# Tuning a minibinder against phosphoglycolate phosphatase

The target, phosphoglycolate phosphatase from Eubacteriales: MNDIKAVLFDLDGTLLDSMYVWQYVDEEFLCRRGITPPDDYGRQCSHRSFYETALYTIDLFNLPETPEQLMQEWTDLAIDEYRHNVKLKPFARETVELAIKNGYKTAVCTSQTPELYTPVLHHTGLWGMFETISSAAVFGKGKQYPDIYLDTAKTLGVPPENCIMLDDVSASLKAARQAGMMTIGIIEPLSSQSPEEMELYSDKLVKELDKNIFTF

The starting binder, 63 residues long: MNFKFTKEDSIRFFLIAVLYGVIPEEEREKFGKMSTEELRELAIKKAKEQGREETLEAVKRLR

Predicted starting complex, target first:
Amino acid sequence: MNDIKAVLFDLDGTLLDSMYVWQYVDEEFLCRRGITPPDDYGRQCSHRSFYETALYTIDLFNLPETPEQLMQEWTDLAIDEYRHNVKLKPFARETVELAIKNGYKTAVCTSQTPELYTPVLHHTGLWGMFETISSAAVFGKGKQYPDIYLDTAKTLGVPPENCIMLDDVSASLKAARQAGMMTIGIIEPLSSQSPEEMELYSDKLVKELDKNIFTF
Amino acid sequence: MNFKFTKEDSIRFFLIAVLYGVIPEEEREKFGKMSTEELRELAIKKAKEQGREETLEAVKRLR
């Protein structure tokens, strides 16, 4: 058992119940137009890029807009919803509080920009509970590489082997393990991760946060 | 909706998110008409104007 001294938290799909945002976007977009989509609309989009989804949607509903107009409206809806309405996952606040109570240093490792995560952390009440917030967007290298985890551990003054990374994305967990960290995988159905990879790259794998999250 | 972001989609989303806090709402409709490079140049300009050094470096580096 490693002597744990720090916990690094992902946001989307881990502490934040944010994976619904793109479902909200399509519902709101279509509602504005009085359209009720077929039951399989979401599944049909899952095989398409953002641009291809716009083309599919225009064709399916005979819309007069360009793909670029749809993509912009969807992006605006997503950003507004994320900044103003995203909530914590169940037990997320308690999990961060537990880490602090246990004497662990706390940090965030996120792919989101400060312009997105700052309002969210404020309105969810988590602002100020982390010693540092590392953004892959600002760092310049994605969470699928070990670099951001190594940098975060260095900033905390804690060896990577004494850190735990919590994340719902298998590539992030893999990279945190490559950096030498213990990992806790969070099963988030909407993130569409391979169950096999989540098992492979998690020292602990859970469906929900709870009071035993740091017990191995 | 469960579409897949390409690398360019992710870059554009990041750049638009950066601009969202500094560009008036009535001007945002033009983002969809701008190329990724045009969005990057605007984001660089705004990050410089706001003194956001870390954001500026991130925007320059994002590929």

The binder's opening loop lies against an aromatic patch around target W22 and F50. Its first helix covers target T75, I79 and L116, while its far end reaches target E115 and V138.

All structures and outcomes here are computed, and none is measured. Each round changes binder residues in the reference, the best design so far.

## Round 1: A47→L

Q: Does A47→L reduce affinity?

A: No, predicted affinity increases, making this the reference. In helix 3, alanine has no lasting contact, whereas leucine grazes target E115. Binder T55 now packs against and hydrogen-bonds to that glutamate, which may outweigh contacts lost at target V138 and F139 and binder R28 nearing the like-charged target R83.

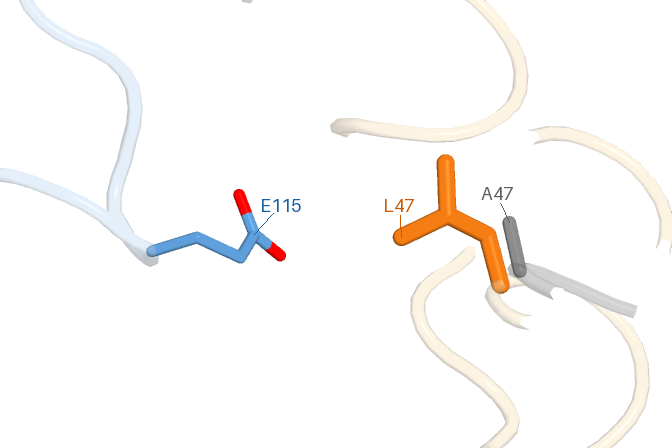
Binder A47→L near target E115, with the old side chain gray, the new orange and the target blue. Dashes in these pictures mark polar contacts in a single prediction; the text goes by what most predictions agree on, which may be fewer bonds.

## Round 2: D9→E, F31→L

Q: What is the expected effect of D9→E with F31→L?

A: They are expected to enhance binding, and both are kept. In helix 1, glutamate still rests on target F50 and adds hydrogen bonds to the backbone of target F50 and Y51, plausibly through its longer reach. Binder position 31 loses a faint contact with target Q72. Neither change is tested alone.

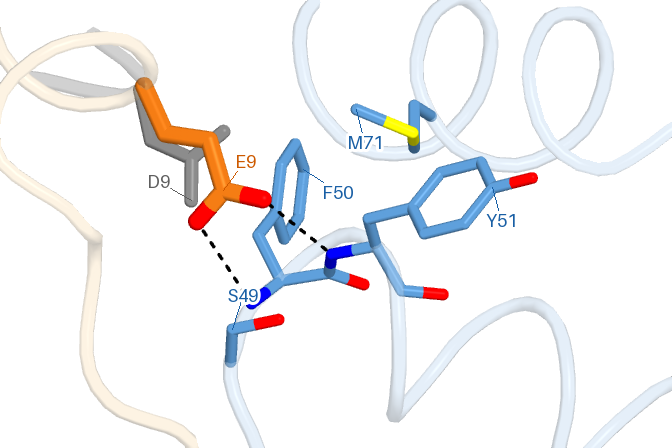
Binder D9→E with target S49, F50 and Y51.

## Round 3: K4→M, G32→S, A58→Y

Q: Do K4→M, G32→S and A58→Y improve affinity?

A: No, modelled affinity drops sharply, so the reference stands. Methionine keeps lysine's backbone bond to target R48, serine gains a hydrogen bond to target Q72, and tyrosine presses against target A137 and V138. Binder F14 and E54 lose their respective contacts with those last two residues, so the bulky ring may displace them.

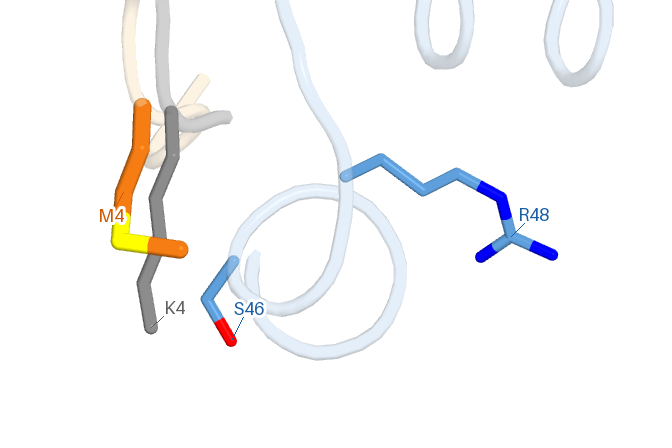
Binder K4→M with target S46 and R48.

## Round 4: A17→T, Y20→V, L42→Y

Q: Would A17→T, Y20→V and L42→Y compromise the binder's hold?

A: Unlikely; the hold is predicted to tighten, and all three carry forward. In helix 1, threonine adds target I79 to alanine's contact with target L116. Valine gives up tyrosine's hydrogen bond to target D76 and sits against target I79 and R83. Binder R28 gains a salt bridge to target D76, perhaps using the vacated space. Binder position 42 stays off the interface.

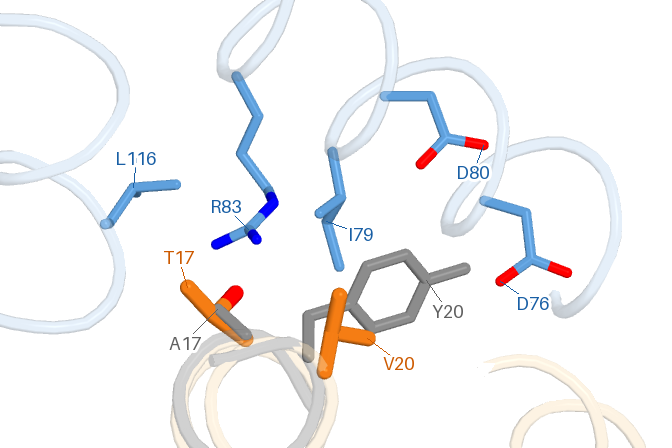
Binder Y20→V and A17→T with target D76, I79, R83 and L116.

## Round 5: L47→M, E54→Y

Q: Assume L47→M and E54→Y are introduced. Is binding predicted to drop?

A: Yes, it is predicted to drop, and neither is kept. Methionine grazes target E115 as leucine does, and tyrosine in helix 4 meets target V138 as glutamate does. The contacts leave this loss unexplained.

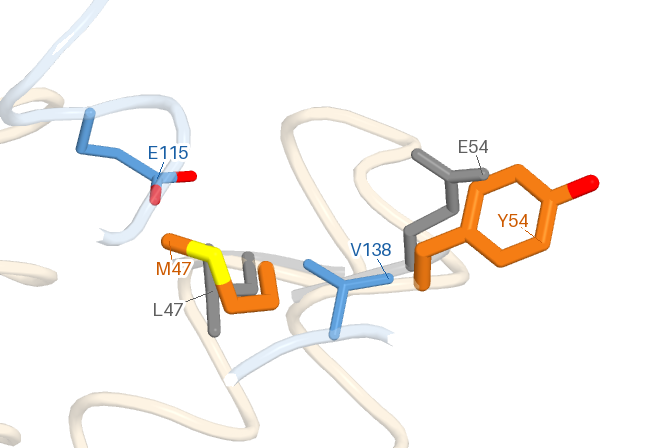
Binder E54→Y and L47→M with target E115 and V138.

## Round 6: T17→D

Q: Is the T17→D variant going to bind worse?

A: Yes, far worse by prediction, so threonine stays. The variant cannot be placed reliably on the target. Threonine lies against target I79 and L116, and burying a charge beside these hydrophobic side chains is probably costly.

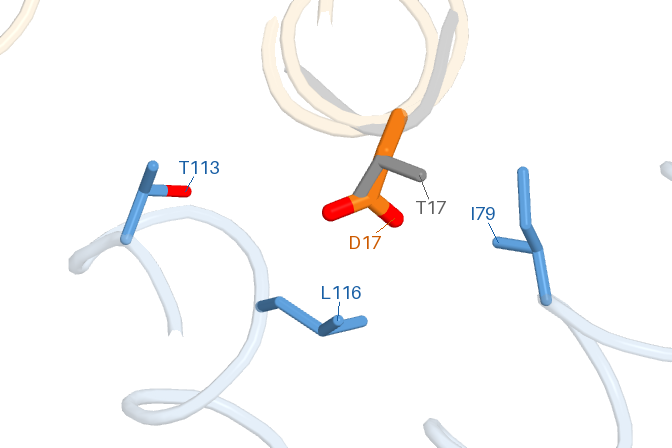
Binder T17→D, laid onto the reference's pose, with target I79, T113 and L116.

## Round 7: R28→H, L47→N

Q: Do R28→H and L47→N reduce affinity?

A: Yes, computed affinity falls steeply, and both are discarded. In helix 2, arginine forms salt bridges with target D76 and D80; the shorter, mostly neutral histidine only brushes target Q72. Asparagine loses leucine's light touch on target E115, and binder T55 stops packing there. Either change could be responsible.

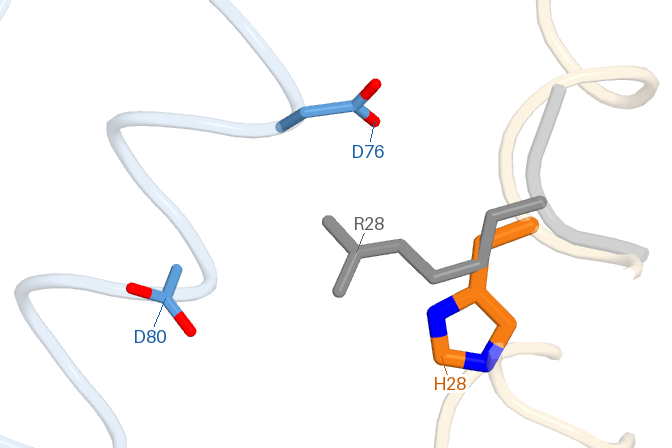
Binder R28→H with target D76 and D80.

## Round 8: E9→G

Q: What effect on binding is expected from E9→G?

A: It is expected to diminish binding greatly, so glutamate stays. No trustworthy bound arrangement emerges. Glycine has no side chain to bond with the backbone of target F50 and Y51, and its flexibility may also loosen helix 1.

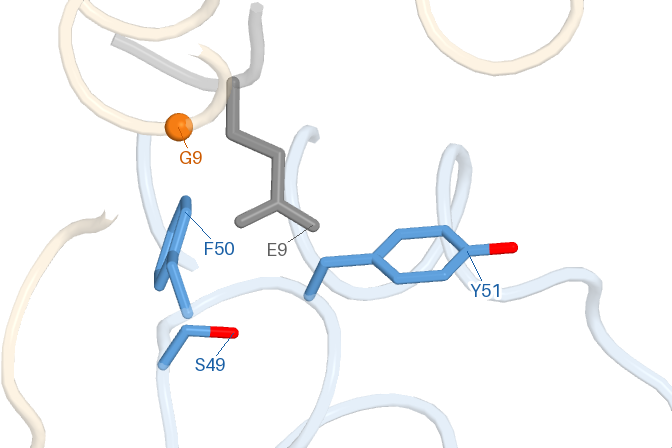
Binder E9→G with target S49, F50 and Y51.

## Round 9: F13→Y, E54→Q

Q: Does affinity improve with F13→Y and E54→Q?

A: No, predicted affinity is about steady, and the reference is unchanged. Either ring lies against target W22, T75 and I79, and glutamine preserves the contact with target V138. The added hydroxyl and lost charge appear tolerable, at least together.

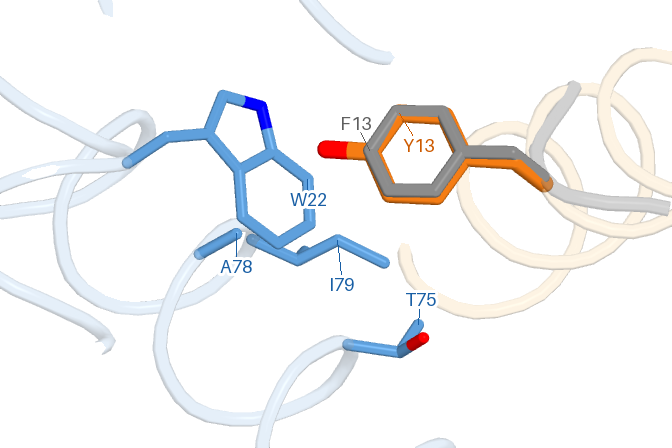
Binder F13→Y with target W22, T75 and I79.

## Round 10: F3→P, R52→K

Q: Would F3→P and R52→K loosen the binder's hold?

A: Yes, the modelled hold weakens, and neither is adopted. Proline still meets target W22 and F50, but its neighbours lose contacts with target V25, S46 and R48, suggesting a distorted opening loop. In the loop before helix 4, lysine keeps arginine's charge yet loses the salt bridge to target E115.

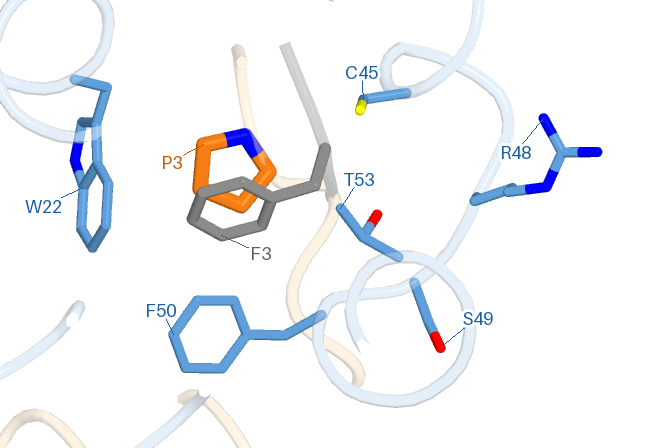
Binder F3→P with target W22, R48 and F50.

## Round 11: F3→L, E9→D

Q: Suppose F3→L and E9→D are made. Is binding predicted to fall?

A: Yes, it is predicted to fall a long way, so the reference holds. Leucine retains phenylalanine's contacts with target W22 and F50, though binder M1 leaves target V25. Aspartate bonds to the backbone of target F50 but misses target Y51. Shorter reach, the missing aromatic ring, or both may be at fault.

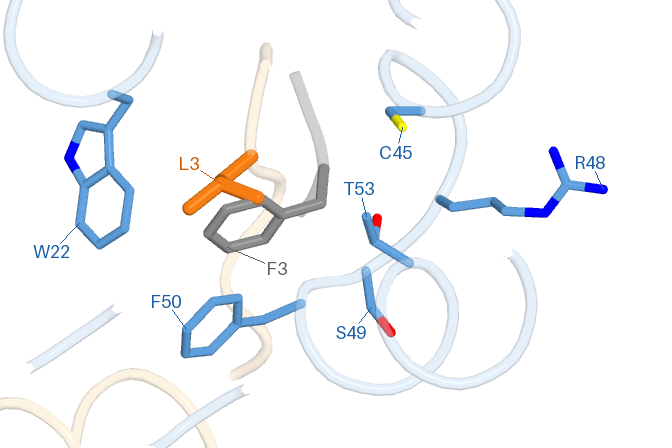
Binder F3→L with target W22, F50 and T53.

## Round 12: T17→I

Q: Will the T17→I variant bind worse?

A: No, it is predicted to bind about equally, and threonine remains. Isoleucine fits against the same target residues, I79 and L116, which suggests that threonine's hydroxyl is dispensable.

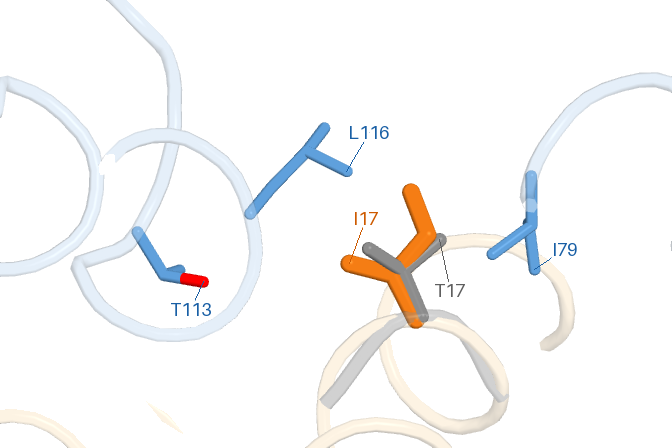
Binder T17→I with target I79, T113 and L116.

## Round 13: R52→N

Q: Does R52→N reduce affinity?

A: Yes, predicted affinity decreases, so arginine stays. The short, neutral asparagine loses the salt bridge to target E115, and binder T55 also lets go of that glutamate. Arginine's long, charged side chain probably anchors this corner.

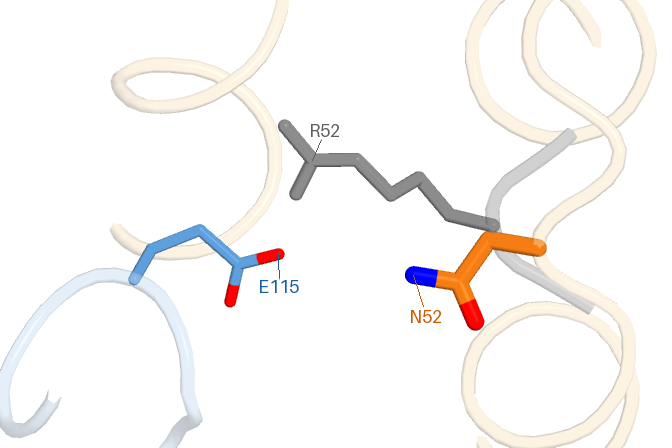
Binder R52→N with target E115.

## Round 14: R52→I, T55→K, R61→L

Q: What is the expected effect of R52→I, T55→K and R61→L?

A: They are expected to diminish binding, and none is kept. Isoleucine forfeits the salt bridge to target E115, while lysine forms one there in place of threonine's hydrogen bond. Leucine loses arginine's bond to the backbone of target V138. The relocated bridge apparently cannot cover these losses.

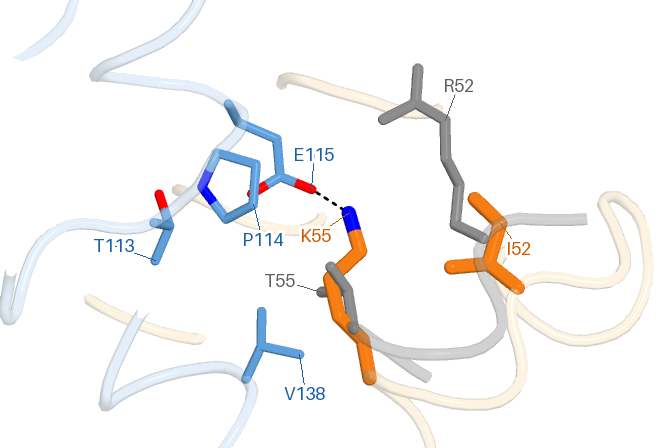
Binder T55→K and R52→I with target E115 and V138.

## Round 15: T17→Q

Q: Does T17→Q improve affinity?

A: No, computed affinity stays about level, and the reference stands. Glutamine keeps contact with target I79 but not target L116, while binder T55 picks up target T113. A polar side chain seems acceptable here when uncharged.

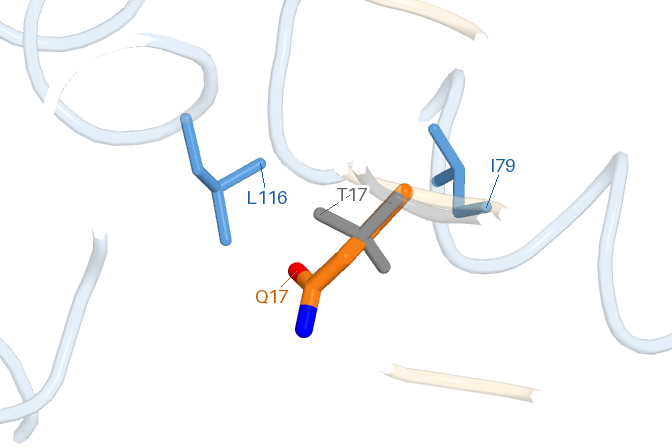
Binder T17→Q with target I79 and L116.

## The resulting design

The best design comes from round 4 and carries D9→E, A17→T, Y20→V, F31→L, L42→Y and A47→L. It is predicted to bind far better than the start, with a confidently modelled interface.

Its sequence: MNFKFTKEESIRFFLITVLVGVIPEEEREKLGKMSTEELREYAIKKLKEQGREETLEAVKRLR

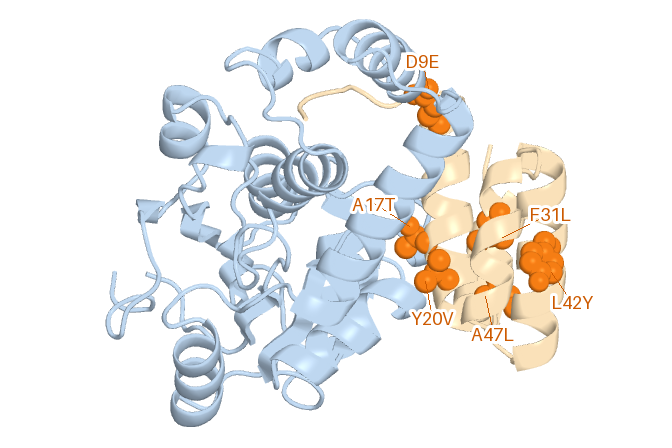
The final complex, with the target pale blue, the binder pale orange and side chains that differ from the start as orange spheres.

## What this target wants

The predictions favor a hydrophobic core, with binder M1, F3, F5 and an aromatic residue at 13 gathered around target W22. Beside it, they favor glutamate at binder position 9, which reaches the backbone of target F50 and Y51. Binder position 17 accepts threonine, isoleucine or glutamine against target I79.

Around that core, the favored design pairs arginines with acids: binder R28 with target D76 and D80, and binder R52 with target E115, supported by binder T55 and L47.

The clearest things to avoid in the binder are glycine at 9, aspartate at 17 and losing arginine at 52. Replacing binder F3, R28 or L47, or placing tyrosine at 58, also looks unfavorable, though those predictions come only from combined changes.